Mutating a nanobody against a RelE/ParE family toxin

A glutamate near the end of the target's last helix stood out at this site, offering a negative charge right beside a patch of leucine and isoleucine side chains. The target was a type II toxin-antitoxin system RelE/ParE family toxin from Pseudomonadota, and the binder was a nanobody. All structures and binding effects here were computed, and however plausible, none was measured.

Target sequence: MRIVRTTLFERSLRKLGASAADLEKLEADIAANPDAGDVIQGLRGARKARFSMAGRGKSGGGRAIYVLVVKKDVAYLLLAYSKKDQADLSPAQRKLLVEIVKELTDG

Starting nanobody: QVQLQESGGGLVQPGGSLRLSCAASGFDVEDKPVGWFRQAPGKEREFVAASITLINRTNYADSVKGRFTISTDNAKNTVYLQMNSLNSGDTAVYYCAARERISRPFRTSGDADYWGQGTQVTVSS

Computed backbone of the complex, before any changes:
Amino acid sequence: MRIVRTTLFERSLRKLGASAADLEKLEADIAANPDAGDVIQGLRGARKARFSMAGRGKSGGGRAIYVLVVKKDVAYLLLAYSKKDQADLSPAQRKLLVEIVKELTDG
Amino acid sequence: QVQLQESGGGLVQPGGSLRLSCAASGFDVEDKPVGWFRQAPGKEREFVAASITLINRTNYADSVKGRFTISTDNAKNTVYLQMNSLNSGDTAVYYCAARERISRPFRTSGDADYWGQGTQVTVSS
């Protein structure tokens, strides 16, 4: 399973304190077991994975939103956030993610 | 308000190259689909290329695939169309266009919400 970071995901990372090693582990975990993330209701099959952000002062871990495009053998990383900053996706984030998942999975 | 300004058009020999620029204001080119359409004399405006930078996706019309490359410079808030191996069939007014929604196909002129004024490209022997 190939991992592709979207520009939106890269942008969301700049607001977080995740290290390169934290991200490599997250990507390896998704690549090894793509179906392990929880399916998010209402986001057209997008999933949520947990990851650790050691040494960043934002303990409690992070969440990564991703979607599988099985025909292409790809997992697209869409968004990352810290549980300290938000308990769940905002309504605006949900609206944007629905549009992105539609584009990625319909074409 | 959204504004798009094209530049870089001109006269070029067959086989030549041009790079078109589309400077955007009122939004970040990273956040909306931005693309290029063209209109030859007596013809309908047709899709050329589009970029959905937020998700790293590009699309091309079959007639330009392999010859044209769309790209973005987020710092300058500008979208480029590099046109190589030009032929007489590429002669047209080229328009920059943008769209509010990501998920709708960016394939026909009806899909665009915003338009630039156009830049002429002429390929002549």

Numbering runs sequentially along each chain, not by an antibody scheme. Every mutation was in the binder, and each round was compared with the parent, the best design up to that point.

Round 1. E30L+L54Y+N56Y changed CDR1 and CDR2. Binder E30 had packed on target T7 and formed a salt bridge with target R11. Binder L54 had made backbone hydrogen bonds with target T7 and L8 and packed on target L8 and L96, while binder N56 hydrogen-bonded to that T7. The trio was predicted to be very harmful. No reliable pose emerged, so the lost charge and added bulk were both only suspects.

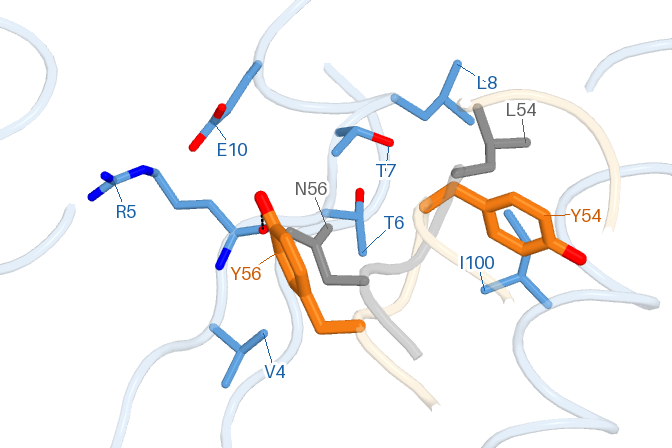
L54Y+N56Y near target T6, T7 and L8, with old side chains gray, new ones orange and target residues blue. These views use one predicted model apiece and draw its polar contacts as dashes; the description keeps to bonds found in a majority of the models.

Round 2. R57K+R104F replaced two arginines. Binder R57, in CDR2, had formed a salt bridge and a hydrogen bond with target E103 but lay near the like charge of target K72. Binder R104, in CDR3, had no steady contact. The variant scored above the parent and replaced it. Binder K57 kept the salt bridge and packed on target E103, while binder F104 only grazed it. Relief of the repulsion may have helped, though neither mutation was tested alone.

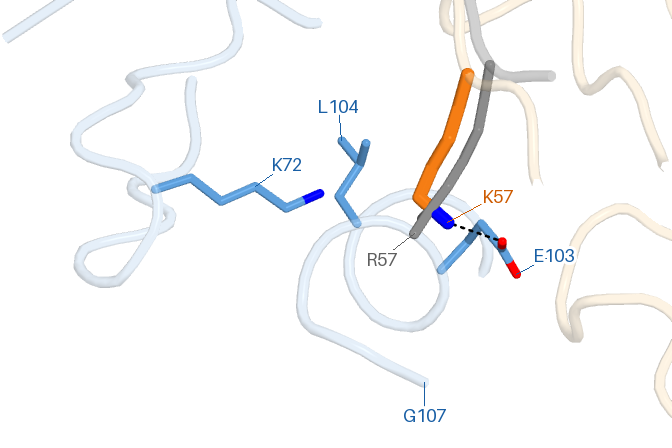
R57K with target K72, E103, L104 and G107.

Round 3. D31N+L54Q altered binder D31, which had a salt bridge with target R11, and binder L54, which lay against target L8 and L96. The result scored far below the parent. The model could not place it with confidence. An amide cannot supply aspartate's charge, and glutamine is a polar partner for leucines, so either change could have been responsible.

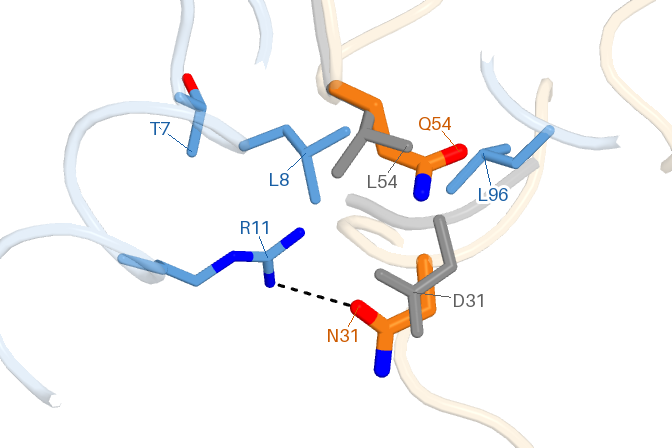
D31N+L54Q with target T7, L8, R11 and L96.

Round 4. E30V+I55E exchanged the binder's other salt-bridge partner for target R11, along with binder I55, which had nestled against target T6, I100, E103 and L104. A large harmful effect was predicted, and the pose became uncertain. Besides losing a salt bridge, the pair would have put a carboxylate in a largely nonpolar patch beside another carboxylate, a plausible double penalty.

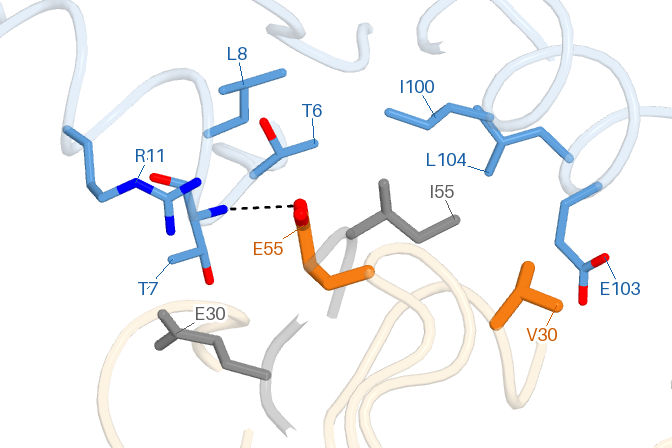
E30V+I55E with target T6, T7, R11, I100, E103 and L104.

Round 5. N56Y+R101K+S103G took away binder N56, with its hydrogen bonds to target T7, and two CDR3 residues resting on target E99. Of these, binder R101 had also formed a salt bridge with that glutamate, while sitting near target K95. The design fell far below the parent in score. Binder Y56 packed on target T6 and T7 and hydrogen-bonded to target T7 and E10, but K101 lost the salt bridge and G103 made little contact. The tyrosine's new contacts evidently did not compensate, and the cost could not be assigned to one mutation.

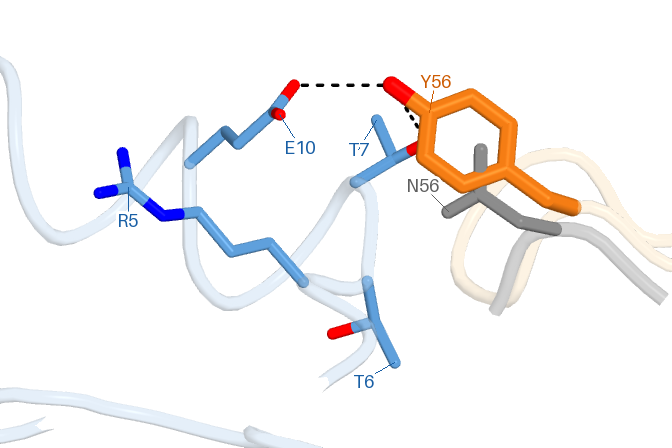
N56Y with target R5, T6, T7 and E10.

Round 6. I55V+R101W shortened the binder isoleucine lying on target I100 and L104 and replaced the arginine paired with target E99. Together they were predicted to be very harmful, leaving no dependable pose. Valine may have underfilled the patch, or the bulky tryptophan may have fitted poorly.

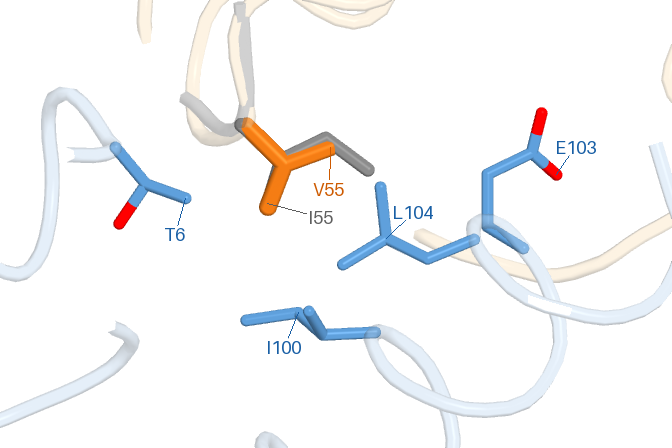
I55V with target T6, I100, E103 and L104.

Round 7. I102M+F104R changed binder I102, which had packed on target E99 and I100, and restored the original arginine in place of binder F104, which had brushed target E103. This scored below the parent. Binder M102 kept only the contact with target I100, and R104 again just brushed the glutamate. Reduced packing was one possible cause, but the reversion could also have contributed.

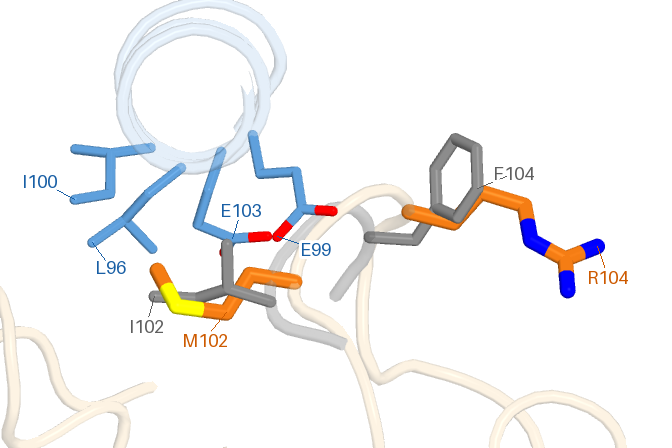
I102M+F104R with target L96, E99, I100 and E103.

Round 8. E30K reversed the charge of the binder residue that had packed on target T7 and R11 and formed a salt bridge with the latter. On its own it was predicted to be harmful. The lysine found no steady contact. Elsewhere, binder I55 lost target T6 and binder I102 lost target I100, while binder F104 reached target E99 and binder R107 paired with target E103. Repulsion from the target's arginine probably shifted the interface.

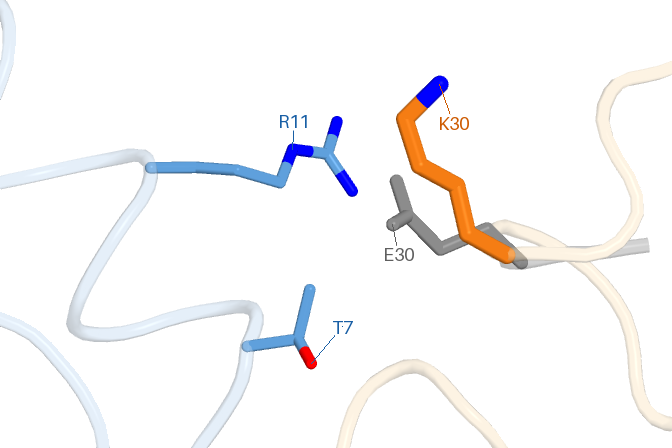
E30K with target T7 and R11.

Round 9. I55N placed a polar side chain of similar size where binder I55 had touched target T6, I100, E103 and L104. This single mutation scored far below the parent, and no convincing pose remained. Burying an amide against nonpolar residues costs it hydrogen bonds to water, so the loss suggested that hydrophobic packing here anchored the modelled complex.

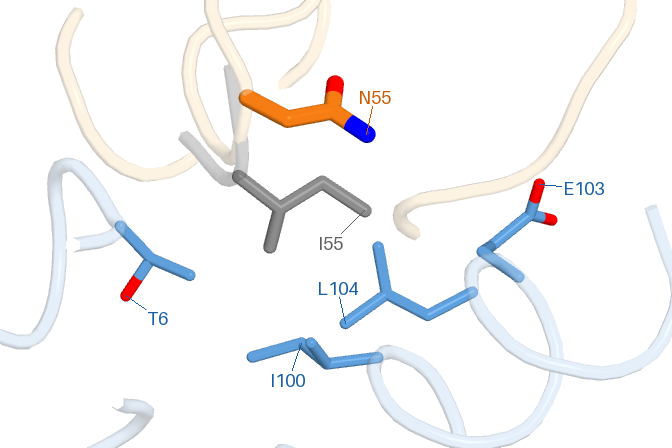
I55N with target T6, I100, E103 and L104.

Round 10. L54N+R99M changed binder L54, which had backbone bonds to target T7 and L8 and packed on target L8 and L96, and binder R99, a CDR3 residue without steady target contact. The pair was predicted to be highly harmful. Its placement was unreliable. Lost leucine packing was the more direct explanation, although the methionine might have disturbed CDR3.

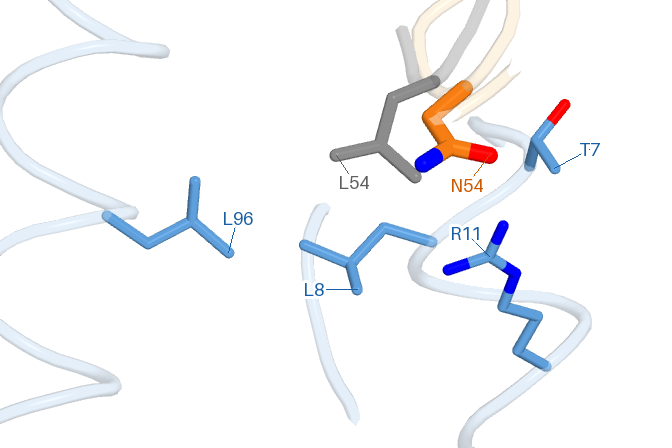
L54N, with the variant laid onto the parent's pose, beside target T7, L8, R11 and L96.

Round 11. I55S+N56R+K57S rewrote three consecutive CDR2 residues, which had respectively packed around target I100 and L104, hydrogen-bonded to target T7, and formed a salt bridge with target E103. The variant scored far below the parent and had no trustworthy pose. A small polar serine at binder position 55 might have been enough, given round 9, but the other mutations could have added to the loss.

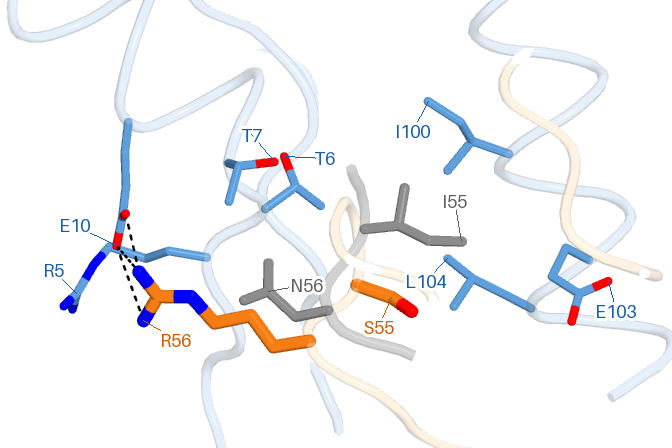
I55S+N56R with target T6, T7, I100, E103 and L104.

Round 12. E30Q+I52V neutralized the binder glutamate paired with target R11 and trimmed binder I52, which had packed on target E103. The predicted effect was harmful. Binder Q30 barely reached target T7 and R11, and binder V52 barely reached target E103. Both contacts had loosened, which suggested that a near match in shape was insufficient at one or both positions.

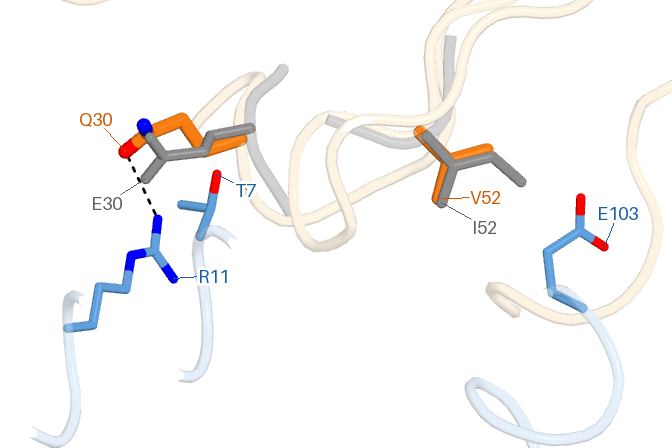
E30Q+I52V with target T7, R11 and E103.

Round 13. P105A replaced a CDR3 proline that had only skimmed target E103. It was predicted to be helpful and became part of the parent. The alanine touched the target just as lightly, but neighboring binder F104 gained a backbone hydrogen bond to target E103. Proline's ring restricts the backbone, so removing it probably let the loop settle differently.

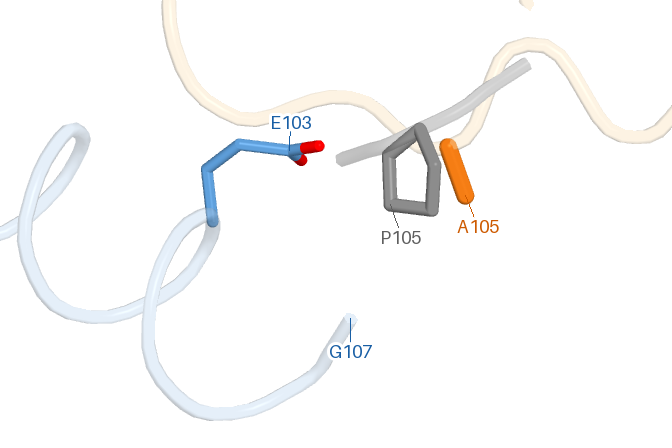
P105A with target E103 and G107.

Round 14. R101K+I102P+S109V changed three CDR3 residues. Binder R101 had formed a salt bridge with target E99 while near target K102, binder I102 had packed on target E99 and I100, and binder S109 had no steady contact. The combination scored above the parent and was carried forward. Binder K101 and V109 made no steady contact, and P102 hardly touched target E99. Binder F104, however, now packed on target L96, E99 and I100, although it and binder K57 lost their hydrogen bonds to target E103. A reshaped loop apparently brought the ring onto the helix, but no single mutation could be credited.

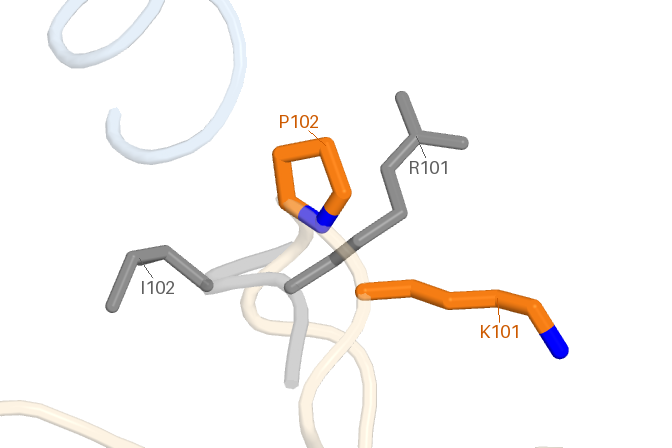
R101K+I102P, with the old binder laid onto the new pose and no target residue close enough to be drawn.

Round 15. L54T+N56T put threonines at binder L54, still backbone-bonded to target T7 and L8 and packed on the latter, and binder N56, by then only lightly touching target R5, T6 and T7. The score dropped far below the parent's. Binder T54 kept the backbone bonds but lost the packing, binder T56 packed on target V4 and hydrogen-bonded to the target T7 backbone, and binder I55 lost target T6. Binder K57 gained packing on target E103 and L104. The hydrogen bonds seemed unable to substitute for leucine's nonpolar contact, though either threonine could have been at fault.

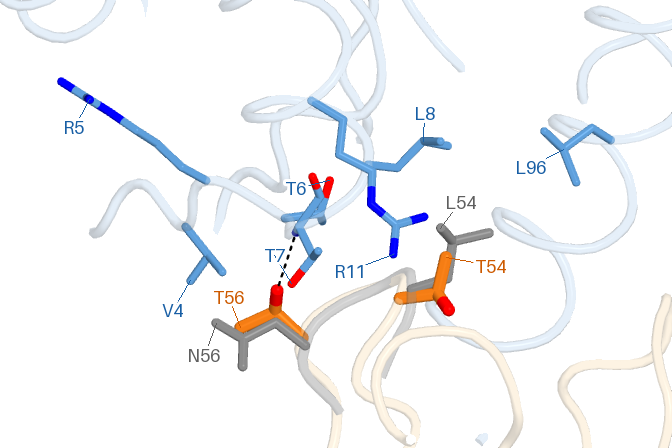
L54T+N56T with target V4, T6, T7 and L8.

Round 16. I52V+I55L+S103A made three conservative changes. Binder I52 had packed on target E103, binder I55 on target T6, I100, E103 and L104, and binder S103 had grazed target E99. The set was predicted to be very harmful. With no secure pose, contacts could not explain why. Leucine branches differently from isoleucine and may have fitted poorly, but I52V had also appeared in the lower-scoring design of round 12.

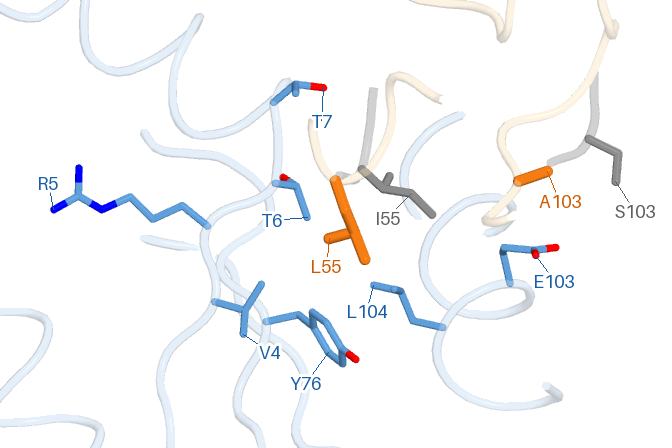
I55L+S103A with target T6, T7, E103 and L104.

The best design overall came from round 14 and carried R57K+R101K+I102P+R104F+P105A+S109V. It scored far above the start and had a confidently predicted interface.

Final nanobody: QVQLQESGGGLVQPGGSLRLSCAASGFDVEDKPVGWFRQAPGKEREFVAASITLINKTNYADSVKGRFTISTDNAKNTVYLQMNSLNSGDTAVYYCAAREKPSFAFRTVGDADYWGQGTQVTVSS

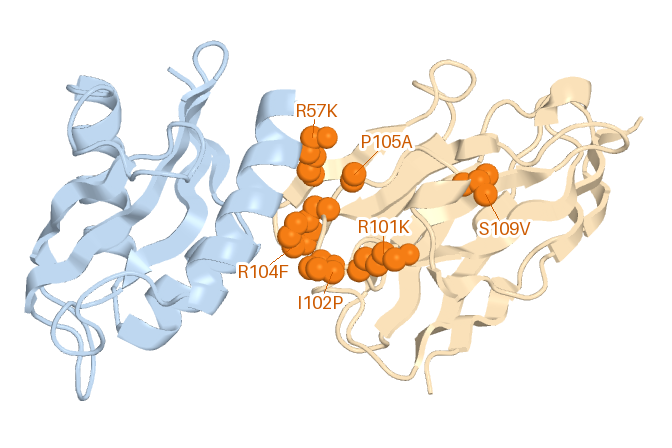
The whole final complex, with the target pale blue, the binder pale orange and side chains that differ from the start as orange spheres.

For this target, the predictions favored a CDR2 anchor flanked by complementary charges. Binder I55 covered target T6, I100, E103 and L104, binder L54 packed on target L8, and the backbone of binder T53 and L54 hydrogen-bonded to the target's T7 and L8 segment. Every variant that changed binder position 54 or 55 scored far lower, though only I55N was tested alone. Acidic binder E30 and D31 suited target R11, while target E103 was met by basic binder K57 and R107 and by packing from binder I52.

CDR3 had more room for change. There the predictions favored alanine over proline at binder position 105, and a loop that laid the aromatic ring of binder F104 across target L96, E99, I100 and E103, even without a salt bridge to target E99. They argued against a polar residue at binder position 55 or a positive charge facing target R11 and, less cleanly, against neutralizing the CDR1 acids or changing the shape of the nonpolar CDR2 side chains.